The most distinctive residue at this site is an arginine that projects from a helix, beside an exposed strand where a binder can pair backbone to backbone. The target is a TonB C-terminal domain-containing protein from Bacteroidota, and the binder is an 83-residue minibinder. All structures and binding effects here are computed predictions, not experimental measurements.

Target: MIVTILIFGKNLSLAQEKEIDRRYKGKEIEFRRFLAQNLKYPVLSQVNGSVGYSISSITITPQGEILDISIINPIDNSIDEDIKRVIKMTGNNWNVSDSLSTNQTFYIQIAYTIAMRGKVSNEINSPVKNGYNFIEPIILTAKTGDKNSLPVSNEYLRMKCDEFFKNENYEEALKCVNELIKRNPFDKKLYQLRISINKRLERKDVLKMQNFIPGVTLDELIN

Starting binder: MSKDDVTAEVEIDDDGNLWIEADADNGDYMAVVIDTDGNITLKSINKDASAIDLDDLGLDPDDEVDDDAIESVEDFLIDELAR

Structure prediction before any mutation:
Amino acid sequence: MIVTILIFGKNLSLAQEKEIDRRYKGKEIEFRRFLAQNLKYPVLSQVNGSVGYSISSITITPQGEILDISIINPIDNSIDEDIKRVIKMTGNNWNVSDSLSTNQTFYIQIAYTIAMRGKVSNEINSPVKNGYNFIEPIILTAKTGDKNSLPVSNEYLRMKCDEFFKNENYEEALKCVNELIKRNPFDKKLYQLRISINKRLERKDVLKMQNFIPGVTLDELIN
Amino acid sequence: MSKDDVTAEVEIDDDGNLWIEADADNGDYMAVVIDTDGNITLKSINKDASAIDLDDLGLDPDDEVDDDAIESVEDFLIDELAR
Repeated sequence: MIVTILIFGKNLSLAQEKEIDRRYKGKEIEFRRFLAQNLKYPVLSQVNGSVGYSISSITITPQGEILDISIINPIDNSIDEDIKRVIKMTGNNWNVSDSLSTNQTFYIQIAYTIAMRGKVSNEINSPVKNGYNFIEPIILTAKTGDKNSLPVSNEYLRMKCDEFFKNENYEEALKCVNELIKRNPFDKKLYQLRISINKRLERKDVLKMQNFIPGVTLDELIN
Repeated sequence: MSKDDVTAEVEIDDDGNLWIEADADNGDYMAVVIDTDGNITLKSINKDASAIDLDDLGLDPDDEVDDDAIESVEDFLIDELAR
């Protein structure tokens, strides 16, 4: 294992260059470090037990300019605004080179978790790689001494969602599945469940209501 | 990785928040941030900090942070990044 990793790691460094390493001054690790050093877990979000697996995107021109910043999997307004603030702060850190000819989009993953005295959130997901430029995740963990700030478990949310759905309480089922999607945006079954709930609510354009996650929901809509 | 390849720092930012940070030569990073209200946030790159029990290091949201606790956090972060 260790010898294999070292051999492939050297070969990858010499033969394959990540697009983020071409575009960002200091490569992926400095991009992630910049984000980690500037991201905040807003106090209101901590008090309200707001958690999730944020996915955002940044699009960079060949001239090193930020063309677009988007929140793909939102958590709450305070968290999402802080993410956009920090991504904008990267503005002078993008490489400019005559060899760069295309716009590139990078997907930024930030896990927001809350723990009390050693309890652990296990919502770290592996993204599906279909040619998309995913940045390895950053983890923010707020520690709380107040059990009322601790969010309910995914298991509890799944149980309540099923109960509400069975009892035809579709608005409450929707709240549960939306929370589950915040915490696990890569689980295709959650999006299928949300579509089913919204159809029971007789809503139009239910496919347009999905988060368009690269390698998950976005590819299904295109195909 | 040797513990000599990890540097720990303590800083107070412009908002008055206490940052206890560790940087490894390979670019790994961990931080404990304590705001002016005593709220504690852990940040990590390449390491899973969510399993850390700060009670063992004297960091409790209900307690003031003293110099012994800061030193214990620095030592822990160095050890964690060197692992």

That arginine is the target's Arg33. Initially, the binder's fourth strand runs along target residues Ile139 to Lys143, while its second and third strands face the helix carrying Arg33.

## Mutant 1: D23R

Binder Asp23, on the second strand, packs against target Arg33 and forms a salt bridge with it. Reversing the charge leaves predicted affinity essentially unchanged, and the starting design remains the current lead. Arg23 still packs against Arg33 despite their like charges, which suggests that the salt bridge is dispensable.

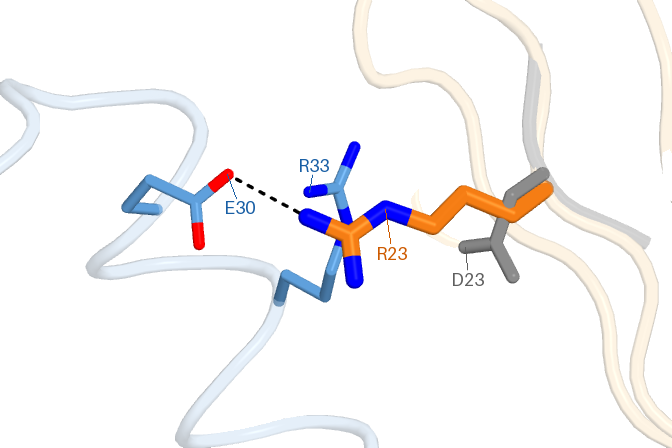
D23R beside target Glu30 and Arg33, with the old side chain gray, the new one orange and target residues blue. Each close-up shows one of several predicted models, with close polar atoms joined by dashes; the description keeps to bonds found in a majority of the models.

## Mutant 2: D13S

Asp13, on the binder's first strand, has no persistent target contact. With serine, the modelled interaction gets stronger, and D13S is carried forward. Ser13 also stays clear of the target, so the effect is probably indirect. Elsewhere, binder Tyr29 picks up target Arg33, Thr41 hydrogen-bonds to target Gln46, and Ile45 trades packing on target Ala36 for a backbone hydrogen bond to Arg32.

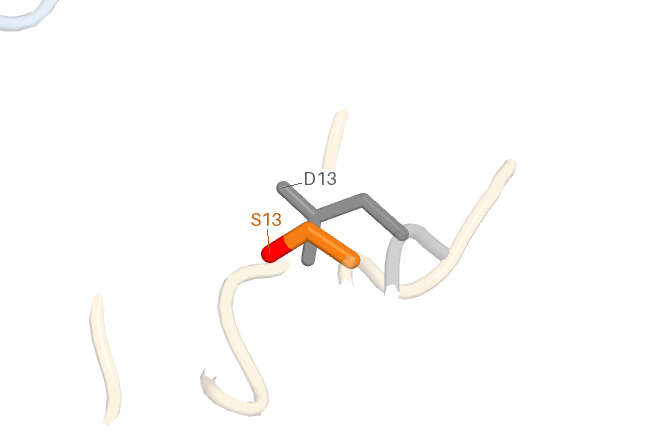
D13S, with no target residue close enough to draw.

## Mutant 3: I40E

Binder Ile40, on the fourth strand, pairs its backbone with target Lys143 and packs against that lysine. Predicted affinity falls with glutamate. The backbone pairing survives, but a salt bridge replaces the packing and several contacts with the target helix rearrange. An exposed ion pair may be poor compensation for losing hydrophobic contact with the lysine's aliphatic stem.

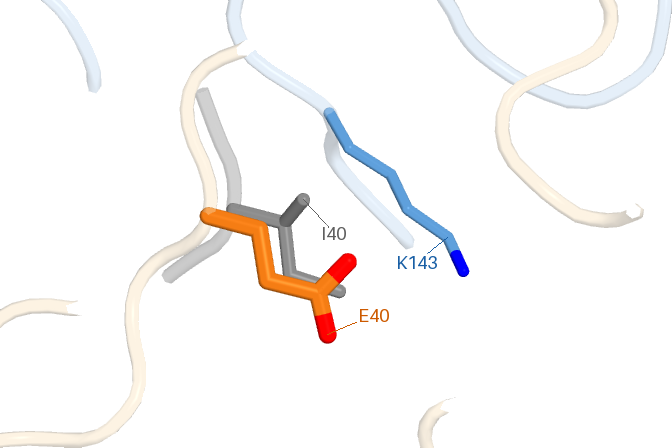
I40E next to target Lys143.

## Mutant 4: N46E

Asn46, in the binder loop after the fourth strand, hydrogen-bonds to target Arg32. Computed binding goes down on switching to glutamate. Glu46 does make a salt bridge with Arg32, but the cost of desolvating and ordering a longer, charged side chain may outweigh it.

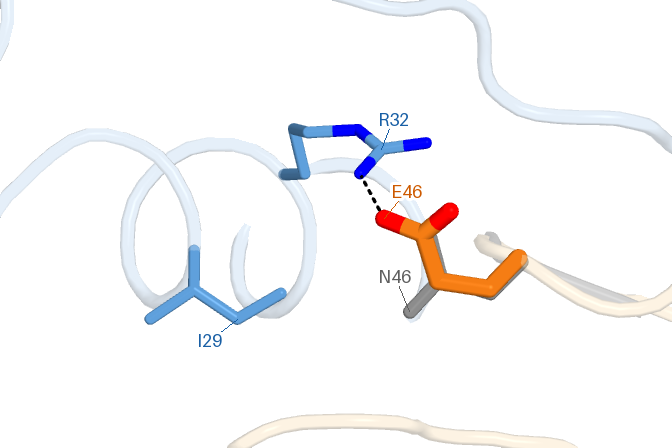
N46E near target Ile29 and Arg32.

## Mutant 5: D23E

This mutation lengthens binder Asp23, the salt-bridge partner of target Arg33, by a methylene. Predicted affinity decreases. Glu23 keeps both the bridge and the packing, so the contacts offer no clear explanation.

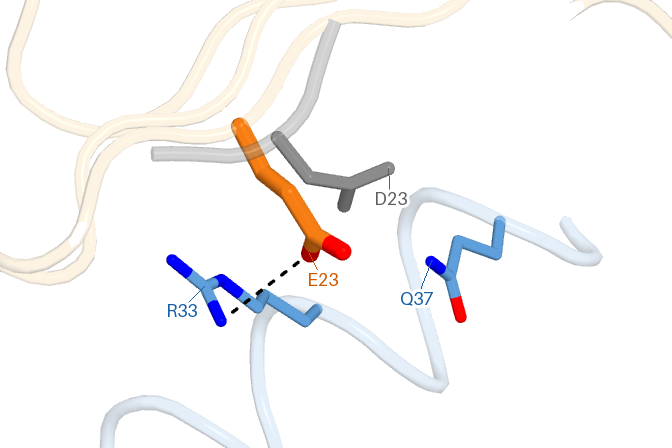
D23E with target Arg33 and Gln37.

## Mutant 6: D23L

Here the same aspartate facing target Arg33 becomes a hydrophobic leucine. The modelled interaction gets much weaker. Leu23 packs against Arg33 without a salt bridge, and binder Thr41 loses its hydrogen bond to target Gln46. Since arginine is tolerated, the likely problem is a nonpolar group in polar surroundings, although the glutamate result shows that polarity alone is not enough.

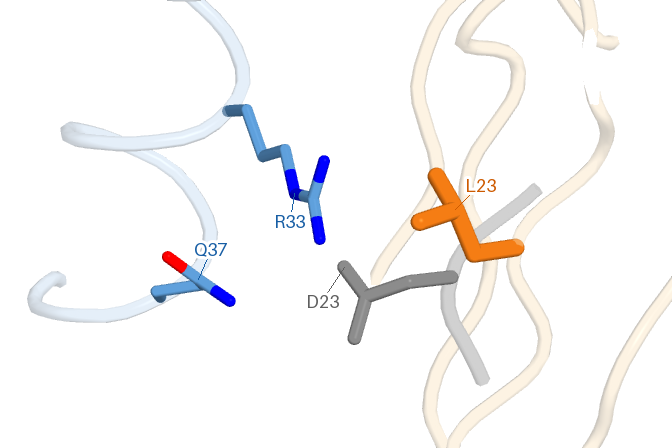
L23 replacing aspartate (D23L), near target Arg33 and Gln37.

## Mutant 7: D35L

Asp35, on the binder's third strand, only grazes target Val43. Leucine here is expected to reduce affinity. It merely brushes Val43 and Gln46, while binder Gly27, Tyr29 and Ile45 lose contacts with target Arg32 and Arg33. It is probably too peripheral to bury useful surface.

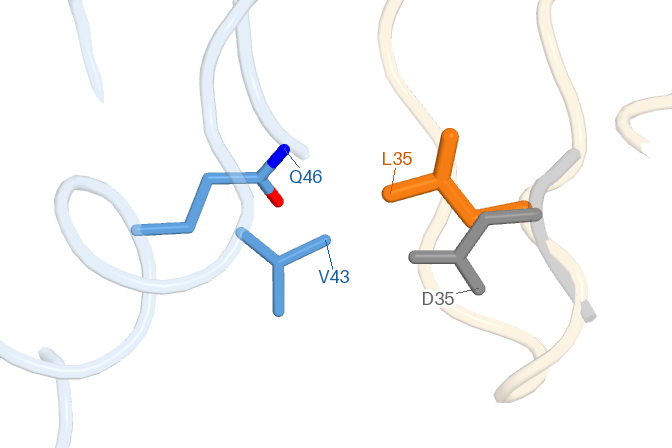
D35L beside target Val43 and Gln46.

## Mutant 8: W19Y

Binder Trp19, on the second strand, rests against target Gln37. Predicted affinity rises with tyrosine, and W19Y joins the current lead. Tyr19 makes only glancing contact with target Lys40, but binder Lys43 gains a hydrogen bond to the Gln37 backbone. The smaller ring may leave room for Lys43 to settle against the end of the helix.

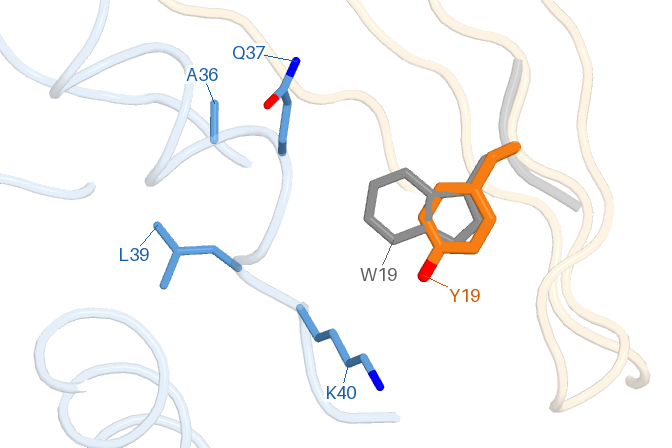
W19Y among target Ala36, Gln37, Leu39 and Lys40.

## Mutant 9: D48S

Binder loop residue Asp48 lies just within reach of target Ile139. With serine, computed binding goes down sharply. Ser48 and binder Ser50 both hydrogen-bond to target Glu123, yet Tyr29 loses its packing on target Arg33 and Ile45 its backbone bond to Arg32. The loop may be shifting at the expense of the helix contacts.

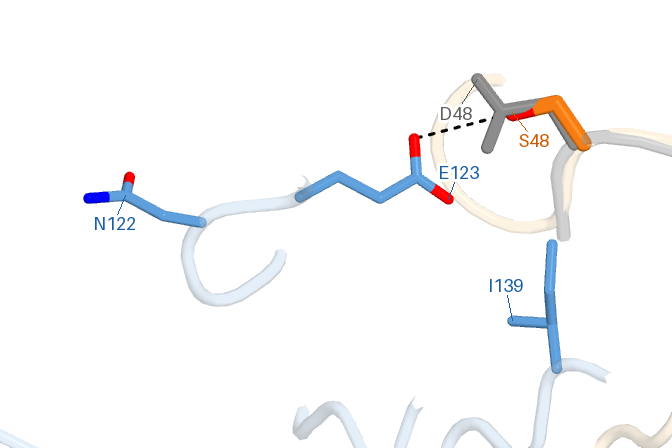
D48S near target Asn122, Glu123 and Ile139.

## Mutant 10: Y29F

Tyr29, on the binder's third strand, lies across target Arg33, Ala36 and Gln37. Removing its hydroxyl is expected to reduce affinity greatly. Phe29 keeps Ala36 and Gln37 but loses Arg33, and binder Ile45's backbone bond to target Arg32 disappears. The hydroxyl plausibly helps position the ring beside the arginine.

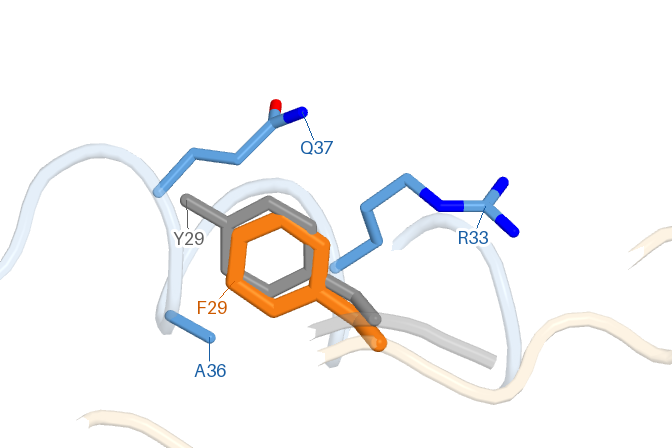
Y29F against target Arg33, Ala36 and Gln37.

## Mutant 11: D55W

In the current lead, binder loop residue Asp55 forms a salt bridge with target Lys143. Tryptophan makes the modelled interaction weaker. Its ring packs against target Arg117, Lys143 and Thr144, but the bridge is gone, along with contacts to Arg32 and Arg33. Added bulk seems a poor trade on this polar patch.

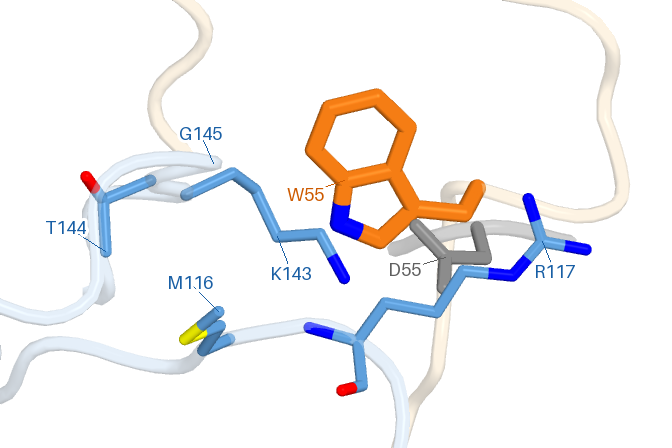
D55W with target Met116, Arg117, Lys143, Thr144 and Gly145.

## Mutant 12: I45Q

Binder Ile45, just past the fourth strand, packs on target Arg32 and hydrogen-bonds to it through the backbone. Predicted affinity falls steeply with glutamine. The complex cannot be modelled reliably, so no new contacts can be described. A polar amide probably suits this partly hydrophobic spot between the target's helix and strand poorly.

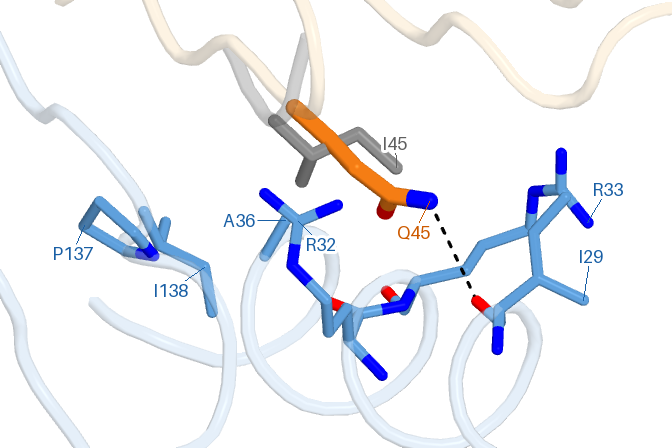
I45Q amid target Ile29, Arg32, Arg33, Ala36, Pro137 and Ile138.

## Mutant 13: N26R

Asn26, in a binder loop, has only marginal contact with target Ile29. Computed binding goes down with arginine. Arg26 is equally marginal, while binder Tyr29 and Ile45 lose contacts with target Arg33 and Arg32. Extra positive charge near those arginines could be responsible, though no direct repulsion is evident.

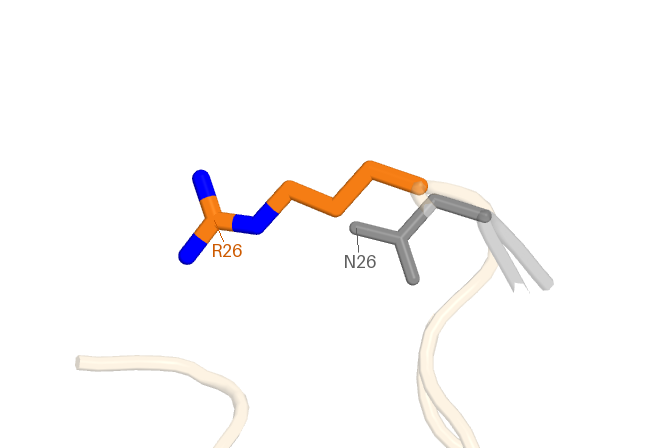
N26R, with no target residue near enough to show.

## Mutant 14: D48N

Binder Asp48, at the fringe of target Ile139, now becomes its neutral amide. Predicted affinity increases, and D48N is kept. Asn48 has no lasting target contact, but binder Ile45 gains packing on target Ile29. Serine also removes the charge, so asparagine's advantage may lie in doing that while preserving aspartate's shape in the loop.

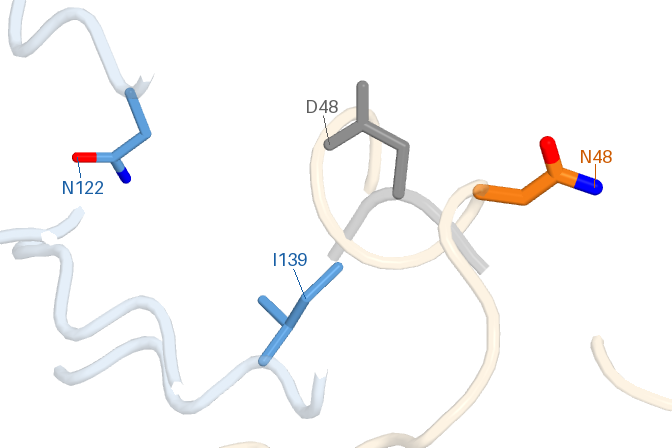
D48N near target Asn122 and Ile139.

## Mutant 15: I45R

Binder Ile45 now packs against target Ile29, Arg32 and Arg33 and retains its backbone bond to Arg32. With arginine, the modelled interaction gets far weaker. Arg45 only skims Arg32, Pro137 and Ile139, and binder Gly27 loses its backbone bond to Arg33. Together with the glutamine result, this points to a need for a compact hydrophobic side chain.

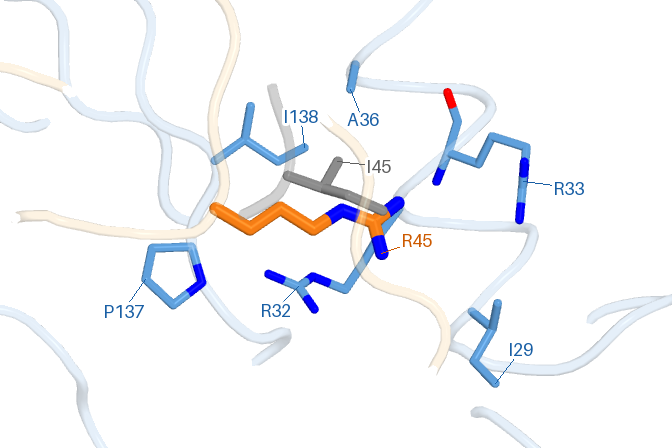
I45R surrounded by target Ile29, Arg32, Arg33, Ala36, Pro137 and Ile138.

## Mutant 16: E21R

Glu21, on the binder's second strand, lightly touches target Gln37. Reversing its charge brings a large decrease in predicted affinity. Arg21 finds no stable partner, and although binder Asn46 gains a hydrogen bond to target Arg32, Tyr29 and Ile45 lose helix contacts. The glutamate may provide longer-range attraction to this positively charged face.

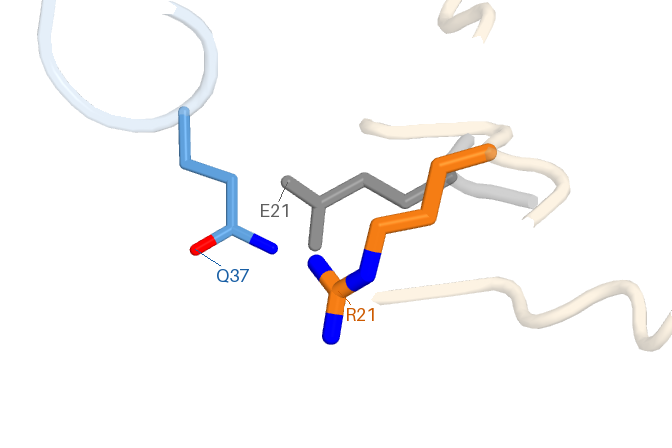
E21R next to target Gln37.

## Mutant 17: L42I

Binder Leu42, in the fourth strand, pairs its backbone with target Thr141. Isoleucine is expected to enhance affinity, and L42I is carried forward. The pairing persists, while binder Ile52 gains backbone pairing with target Val120, Asp53 packs on Lys119, and Ile45 moves from Ile29 to Ile138. Binder Asp55 loses its bridge to Lys143, and Leu54 its contact with Thr141. Beta-branched residues favor strand geometry, which may help the neighboring segments align.

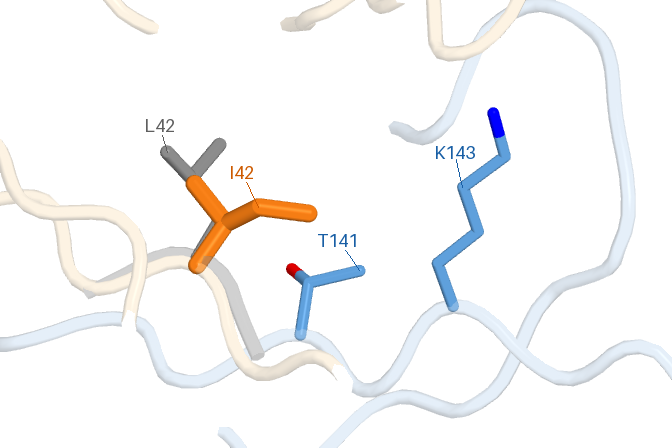
L42I beside target Thr141 and Lys143.

## What the predictions favor

The best design is D13S+W19Y+L42I+D48N, with a confidently modelled interface and much higher predicted affinity than the start.

Final binder: MSKDDVTAEVEISDDGNLYIEADADNGDYMAVVIDTDGNITIKSINKNASAIDLDDLGLDPDDEVDDDAIESVEDFLIDELAR

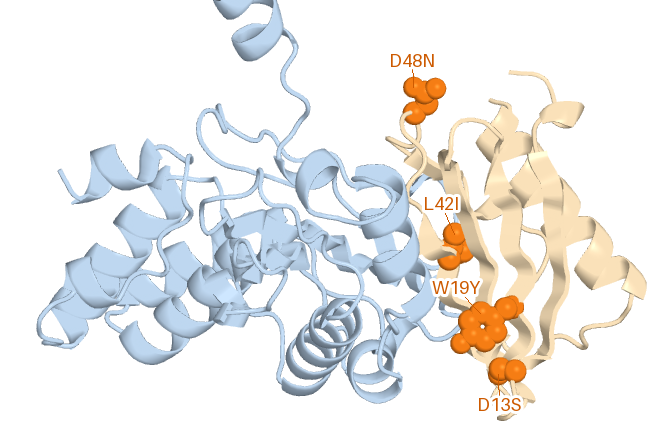
The final complex, with the target pale blue, the binder pale orange and mutated side chains as orange spheres.

Backbone pairing forms the framework. Binder residues 40, 42 and 44 pair with target Lys143, Thr141 and Ile139, and residues 50, 52 and 54 with target Asn122, Val120 and Gly118. The predictions favor isoleucine at binder positions 40 and 42.

Against the target helix, they favor a compact hydrophobe at binder position 45, tyrosine at 29 and 19, and aspartate or arginine at 23. Binder Lys43 bonds to backbone atoms at the helix end, though it is never mutated. Around the edges, the preferred binder residues are Ser13, Glu21, Asn46 and Asn48.

Avoid polar replacements for binder Ile45, removal of the Tyr29 hydroxyl, serine at 48, arginine at 21 or 26, and hydrophobes in place of Asp23, Asp35 or Asp55. Be wary of glutamates facing the target's basic residues too: at 23, 40 and 46 they form salt bridges, yet predicted affinity falls.